Scientist: The target is an AhpC/TSA family protein from Taibaiella, possibly just one domain of it.

Its sequence: MTIRRLTGLLSVAVLLAGCPGMTYAQRTLPAVNVKQLDGKTTDLSKITNDGKPIILFVWEVSCQPSITEFNNVAKLYPRWKTETGVRILAVSIDDNRSSSRVKPLSTSRGWGFDVYLDPNQDFKRAMNVPFCPYVFVLNGEGAVVWSKGGYTPGDEDVIYGIVQKTSKGEPVE

The starting minibinder: DREENQLILEQLLRVLMEYYYKYLKYGDGDEYYEDFQFYYERFKKFHRRNGGLSPELERKAERYHREFEEEYRRRKRQ

Here is the predicted structure of the unmutated complex.
Amino acid sequence: MTIRRLTGLLSVAVLLAGCPGMTYAQRTLPAVNVKQLDGKTTDLSKITNDGKPIILFVWEVSCQPSITEFNNVAKLYPRWKTETGVRILAVSIDDNRSSSRVKPLSTSRGWGFDVYLDPNQDFKRAMNVPFCPYVFVLNGEGAVVWSKGGYTPGDEDVIYGIVQKTSKGEPVE
Amino acid sequence: DREENQLILEQLLRVLMEYYYKYLKYGDGDEYYEDFQFYYERFKKFHRRNGGLSPELERKAERYHREFEEEYRRRKRQ
């Protein structure tokens, strides 16, 4: 909850942009084309989850901490999906030299995530992702409510706490 | 630019710090060590590619690396 007041009006959580009021800059997925593992092009900004949360991971095949993170998260994902309806997207930012390794690795690991390819790194640039792994949590309206660079063990509990709050319509910190 | 590169190095340094303290508290496997080394190598590569202009951040990253190495070796002897 924000303790700030809008001048003279207000209040409710977030209203229209107002002069001297607070304005939220809501960050959403960019209109960027990525490839599915079958080679089809898709616009990430059109992906939805029926009003339920999305976790979006950014990764590379050579990024061992991403592999560690995905192995750990994949064990939890069936329960997370049952409890919240969350959908996990994994966007590889492997360039054209390494992107062909994404499908075999993803298939052999069986994480259960929806895997996409960003071989031109258009998504990487549009989201200002500086290194892997990176994670974004989106609410049911497609707005980014939380993000973090890097994975350290235990982050899966933090990520899921954010997912649970946003699935209930609660503010995330 | 230099401001953007500085912010990226600070993010990587924060990850190194988090990994070190989580390893102290929870870690007991080679996976923690390997993942820390990944972030340390990314820090060094990025710093070198961008001119090596943040010596204070480099010294901090080297300290975490050294302390992690010492703790990892200590635990392996036990």

Where is the site?

Colleague: It spans target loops around Phe131 and Thr152, plus a helix bearing Pro65 and Thr68. The binder meets it with its first two helices. Every structure and outcome here is a model's prediction, not an experimental result.

Scientist: In which direction do the binder substitutions Leu12 to Phe, Glu31 to Asp and Tyr32 to Val push predicted binding?

Colleague: Sharply downward, with no reliable pose. Originally, Leu12 packs against target Phe131, Glu31 hydrogen-bonds to target Thr68, and Tyr32 covers target Pro153. The shorter Asp and Val may not reach.

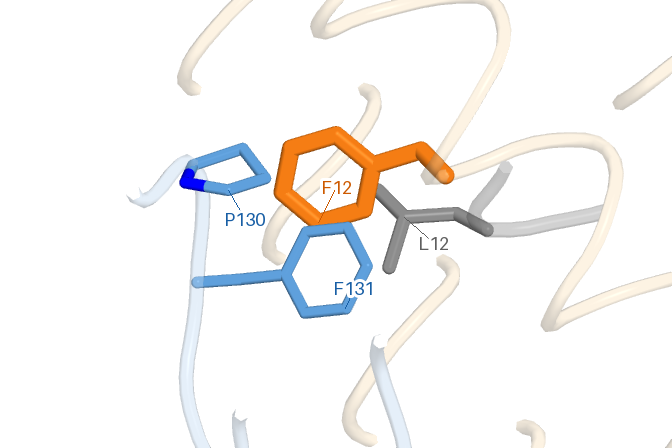
Leu12 to Phe beside target Pro130 and Phe131, with old side chains gray, new ones orange and target residues blue. Only one of the repeated predictions is pictured each time, with dashes for its possible hydrogen bonds; the text counts only contacts that most of the models share.

Scientist: With Asp35 to Glu, Tyr39 to Arg and Arg42 to Met, is the binder expected to attach better?

Colleague: No, far less well, and its placement is uncertain. Tyr39 lies against target Pro65, Pro133 and Gly150 and hydrogen-bonds to the backbone of Tyr151. Charged Arg probably suits that largely nonpolar patch poorly.

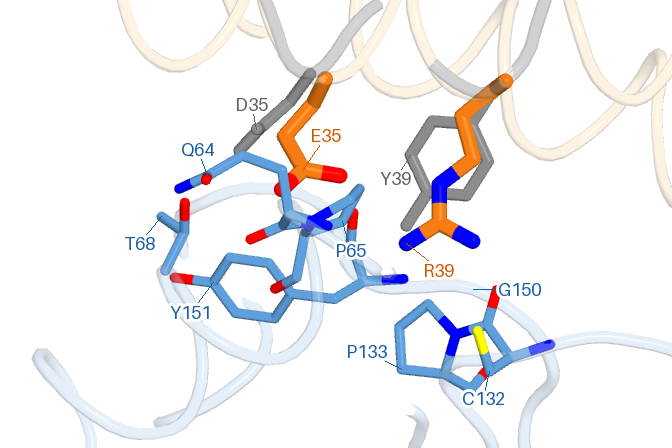
Tyr39 to Arg and Asp35 to Glu on the earlier pose, near target Pro65, Thr68 and Tyr151.

Scientist: Is the design with Lys22 to Gln, Glu31 to Tyr, Asp35 to Asn and Tyr39 to Phe a stronger predicted binder?

Colleague: No, much weaker, with no dependable pose. Gln cannot keep Lys22's salt bridge to target Asp155, and Phe lacks Tyr39's hydroxyl. Either could matter.

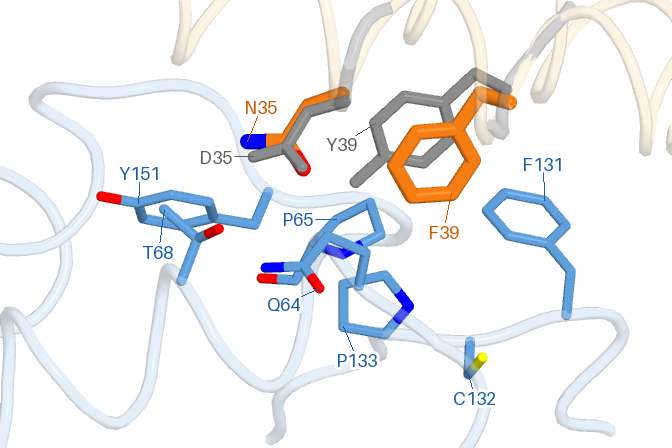
Tyr39 to Phe and Asp35 to Asn on the earlier pose, near target Pro65, Thr68 and Tyr151.

Scientist: Which way do Ile8 to Leu, Tyr32 to Trp and Phe38 to Ile move the prediction?

Colleague: Steeply down, leaving the pose unresolved. Ile8 touches target Pro130, and Phe38 rests on target Cys63 and Pro65. All three positions stay hydrophobic, so shape may be the problem.

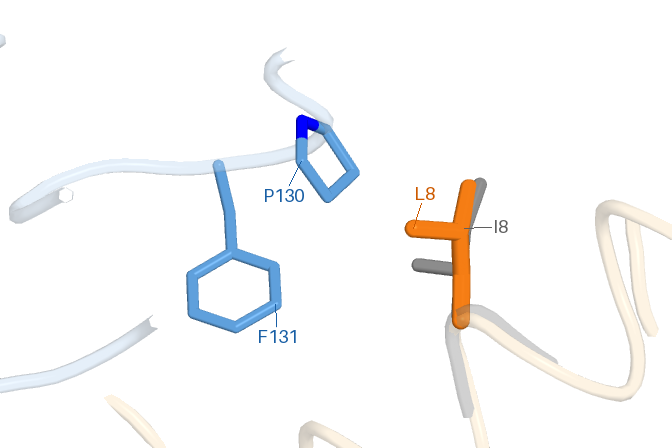
Ile8 to Leu on the earlier pose, beside target Pro130 and Phe131.

Scientist: Does the modelled binder attach better after Leu12 to Asn, Asp35 to Glu and Tyr39 to Phe?

Colleague: No, far worse, with no clear docking. Polar Asn is probably a poor partner for target Phe131, and the hydroxyl at binder position 39 is missing again.

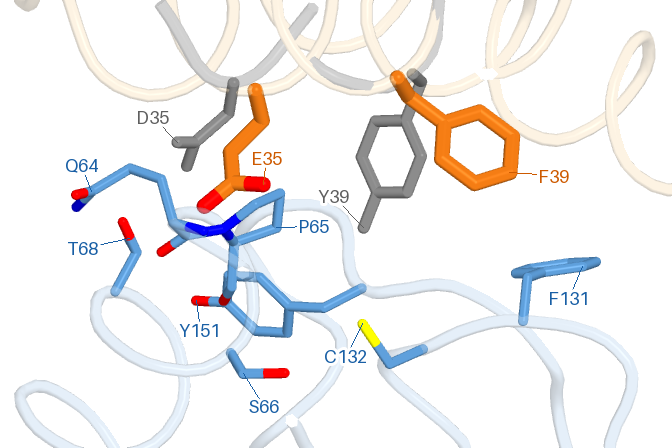
Tyr39 to Phe and Asp35 to Glu on the earlier pose, near target Pro65, Thr68 and Tyr151.

Scientist: Do Gln11 to Met, Leu12 to Arg and Val15 to Glu make a stronger binder?

Colleague: No, a much weaker one is predicted, without a trustworthy pose. Gln11 and Leu12 contact target Phe131, while Val15 grazes target Gly149, Gly150 and Thr152. Burying two new charges there could be costly.

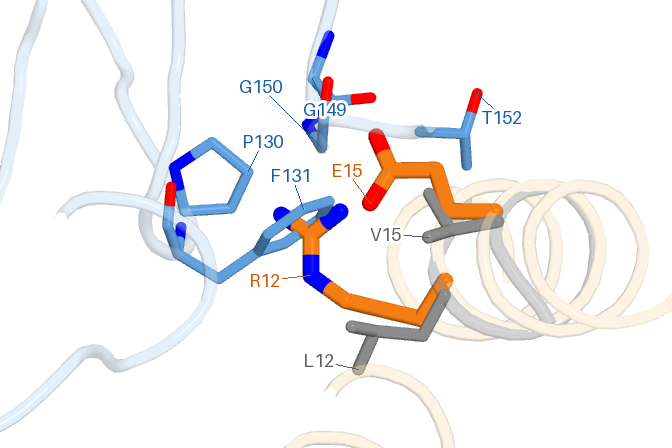
Val15 to Glu and Leu12 to Arg on the earlier pose, near target Phe131 and Gly150.

Scientist: Where do Gln11 to Val, Arg14 to Glu and Val15 to Thr send predicted binding?

Colleague: Far downward, and the binder sits differently. Val11 meets target Leu105 and Ser108 instead of Phe131, Thr15 hydrogen-bonds to target Arg109, and Glu14 brushes target Arg101. These contacts apparently don't compensate for the original ones.

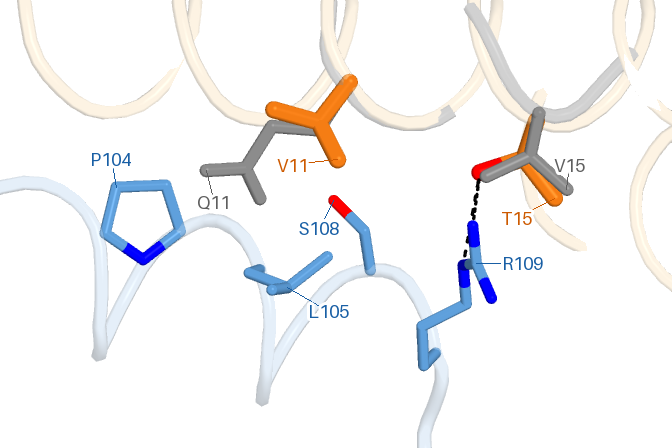
Gln11 to Val and Val15 to Thr, with the old binder laid onto the new pose, near target Leu105, Ser108 and Arg109.

Scientist: Is attachment expected to improve with Val15 to Asn, Glu31 to Ser, Phe38 to Ile and Arg42 to Leu?

Colleague: No, it falls steeply, and no convincing pose emerges. Ser may be too short for target Thr68, and Ile offers target Pro65 no flat ring. Arg42 has no stable contact to lose.

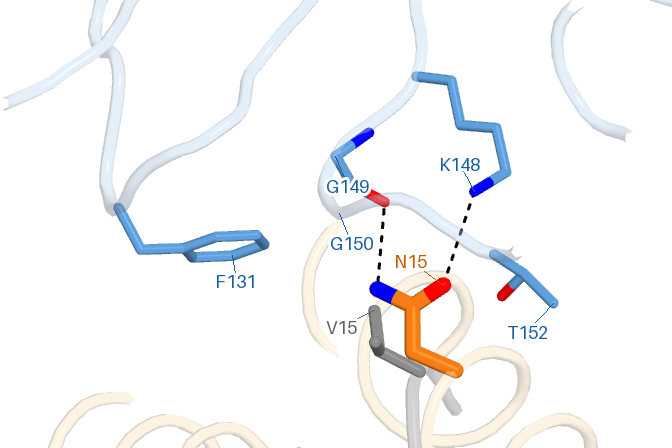
Val15 to Asn near target Phe131, Gly149, Gly150 and Thr152.

Scientist: Is predicted binding stronger with Gln11 to Asn, Leu12 to Phe, Glu18 to Trp and Tyr39 to Met?

Colleague: No, much weaker, and the pose is undetermined. Trp cannot form Glu18's salt bridge with target Lys148, and Met has neither Tyr39's ring nor its hydroxyl.

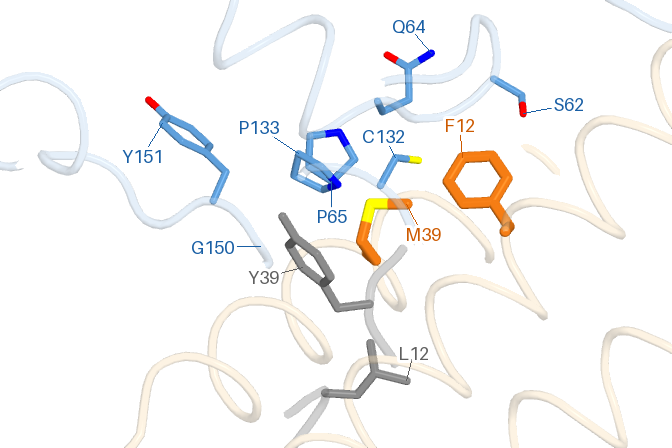
Tyr39 to Met and Leu12 to Phe, with target Pro65, Pro133, Gly150 and Tyr151.

Scientist: In which direction do Gln11 to Ile, Lys22 to Asn and Asp35 to Leu push the prediction?

Colleague: Sharply downward, with no settled placement. Leu cannot make Asp35's hydrogen bond to target Thr68, and Asn probably falls short of Lys22's hydrogen-bond partners, target Thr152 and the Pro153 backbone.

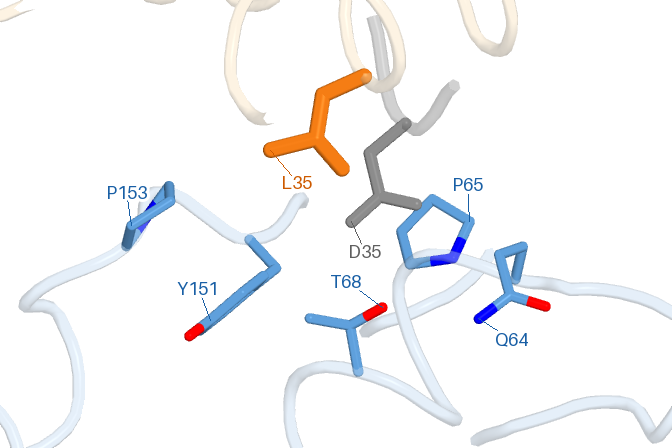
Asp35 to Leu near target Pro65, Thr68 and Pro153.

Scientist: Does the binder attach better after Val15 to Leu, Tyr19 to Leu, Asp35 to Gln and Phe38 to Tyr?

Colleague: Yes, it is predicted to, and this design becomes the current lead. Leu15 packs against target Phe131 and Gly150, plausibly filling space Val leaves open. Gln35 gives up the hydrogen bond to target Thr68 but adds Tyr151 and Pro153 to its Pro65 contact. Tyr38 keeps Phe's partners. Leu19 retains target Thr152 but loses Pro153, and Lys22 stops packing against Thr152. No single substitution can take the credit.

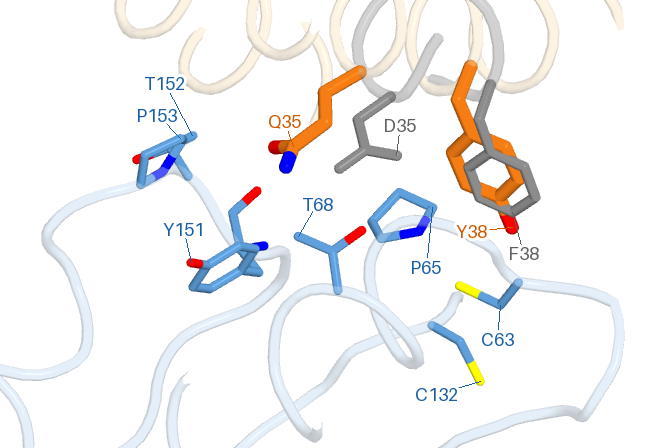
Phe38 to Tyr and Asp35 to Gln near target Cys63, Pro65, Tyr151 and Pro153.

Scientist: From the current lead, do Ile8 to Ala, Glu31 to Gln, Tyr32 to Leu and Tyr39 to Arg give a stronger binder?

Colleague: No, a far weaker one in the model, with no reliable pose. Ala may be too small to span target Pro130 and Phe131 as Ile8 now does, and two contacting rings disappear.

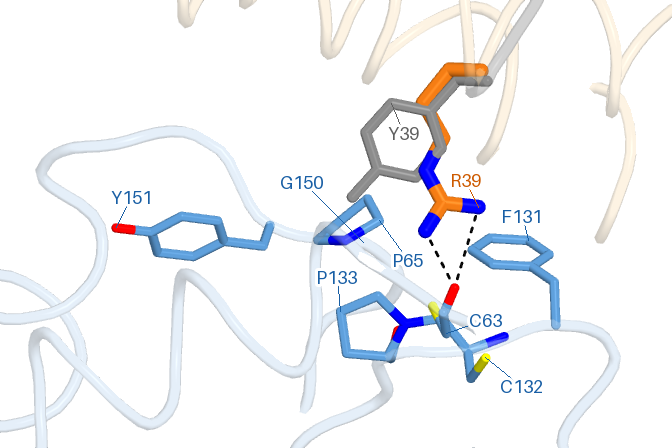
Tyr39 to Arg near target Pro65, Pro133, Gly150 and Tyr151.

Scientist: Which way does predicted binding go with Leu15 to Tyr, Glu18 to Asp, Tyr32 to Arg and Gln35 to Glu?

Colleague: Far down, leaving the docking unclear. Tyr may crowd target Phe131 and Gly150. Asp may miss Glu18's hydrogen bond to target Thr152 while keeping a negative charge near target Asp155.

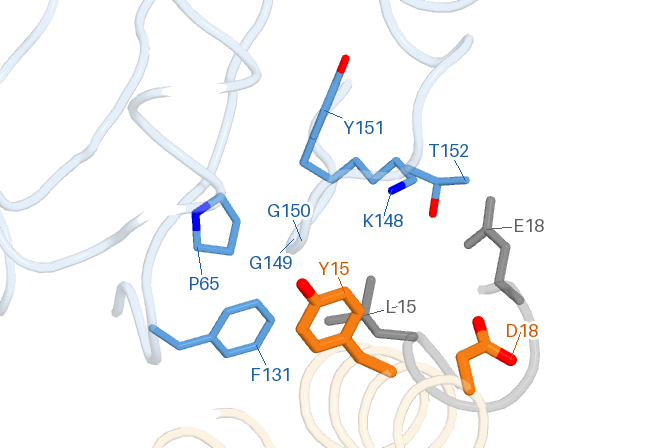
Leu15 to Tyr and Glu18 to Asp near target Phe131, Gly150 and Thr152.

Scientist: Is attachment expected to be better with Tyr32 to Leu, Gln35 to Met and Tyr38 to Pro?

Colleague: No, much poorer, without a credible pose. Proline removes the ring contacting target Cys63 and Pro65, and may kink the binder's second helix.

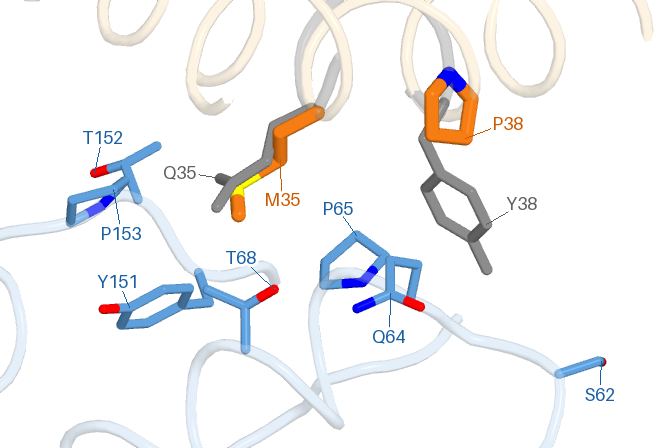
Gln35 to Met and Tyr38 to Pro near target Pro65, Tyr151 and Pro153.

Scientist: Do Glu18 to Asn, Glu31 to Arg and Tyr39 to Glu strengthen predicted binding?

Colleague: No, they weaken it greatly, and placement is uncertain. Arg reverses the charge beside target Thr68 and Pro153, while Glu probably cannot replace Tyr39's packing against the target's prolines.

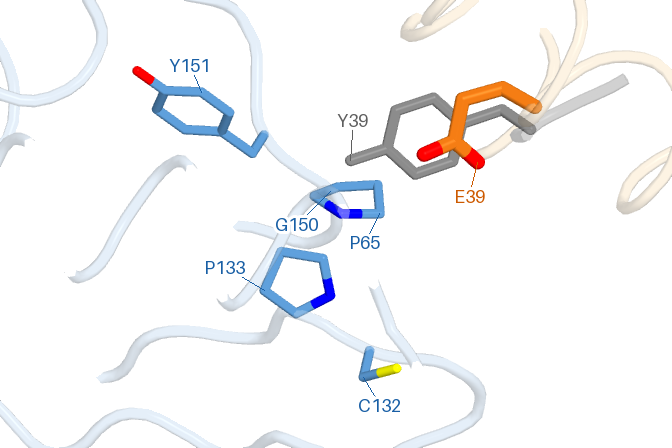
Tyr39 to Glu near target Pro65, Pro133, Gly150 and Tyr151.

Scientist: In which direction do Ile8 to Val, Gln35 to Asn and His65 to Asn push predicted binding?

Colleague: Upward, making this the current lead. Val8 keeps target Pro130 and Phe131. Asn35 trades target Tyr151 and Pro153 for Gln64, keeps Pro65 and restores the hydrogen bond to Thr68. That may help, though Asn35 also appears in an earlier, much weaker design. Lys22 regains packing against target Thr152, while Glu18 loses it. Binder position 65, in the third helix, has no stable target contact before or after.

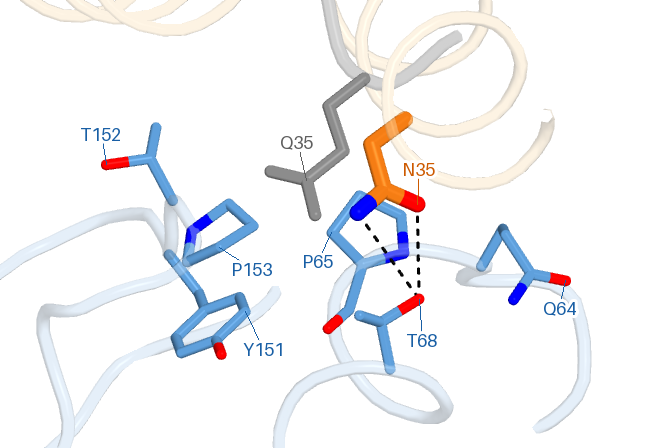
Gln35 to Asn near target Gln64, Pro65 and Thr68.

Scientist: Which design is best overall?

Colleague: That one, predicted to bind far better than the start, with a confidently modelled interface. It carries forward Val8, Leu15, Leu19, Asn35, Tyr38 and Asn65.

Its sequence: DREENQLVLEQLLRLLMELYYKYLKYGDGDEYYENFQYYYERFKKFHRRNGGLSPELERKAERYNREFEEEYRRRKRQ

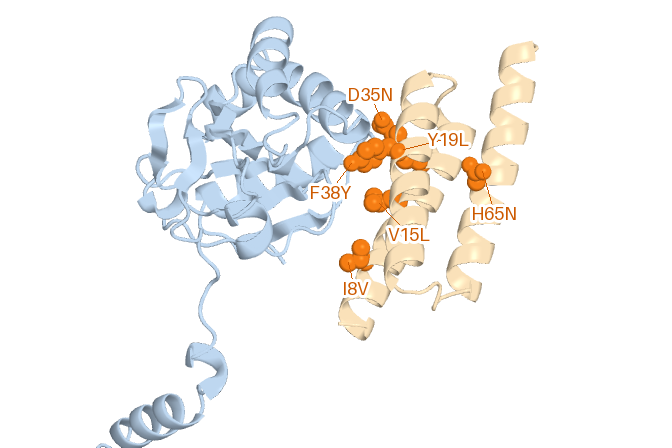
The final complex, with the target pale blue, the binder pale orange and side chains differing from the start as orange spheres.

Scientist: What does this target want from a binder?

Colleague: Since substitutions come in groups, each preference is an inference. On the binder's first helix, the predictions favor aliphatic Val8, Leu12 and Leu15, with Gln11, around target Phe131. Glu18 and Lys22 supply hydrogen bonds to target Thr152, with Leu19 packing alongside.

On the second helix, they favor Tyr32 against target Pro153, a neutral amide at 35 and an aromatic ring at 38 against target Pro65, and Tyr39 bonding to the target's Tyr151 backbone. They argue against new charges or bulky rings at 12 and 15, proline in this helix, and replacing Tyr32 or Tyr39.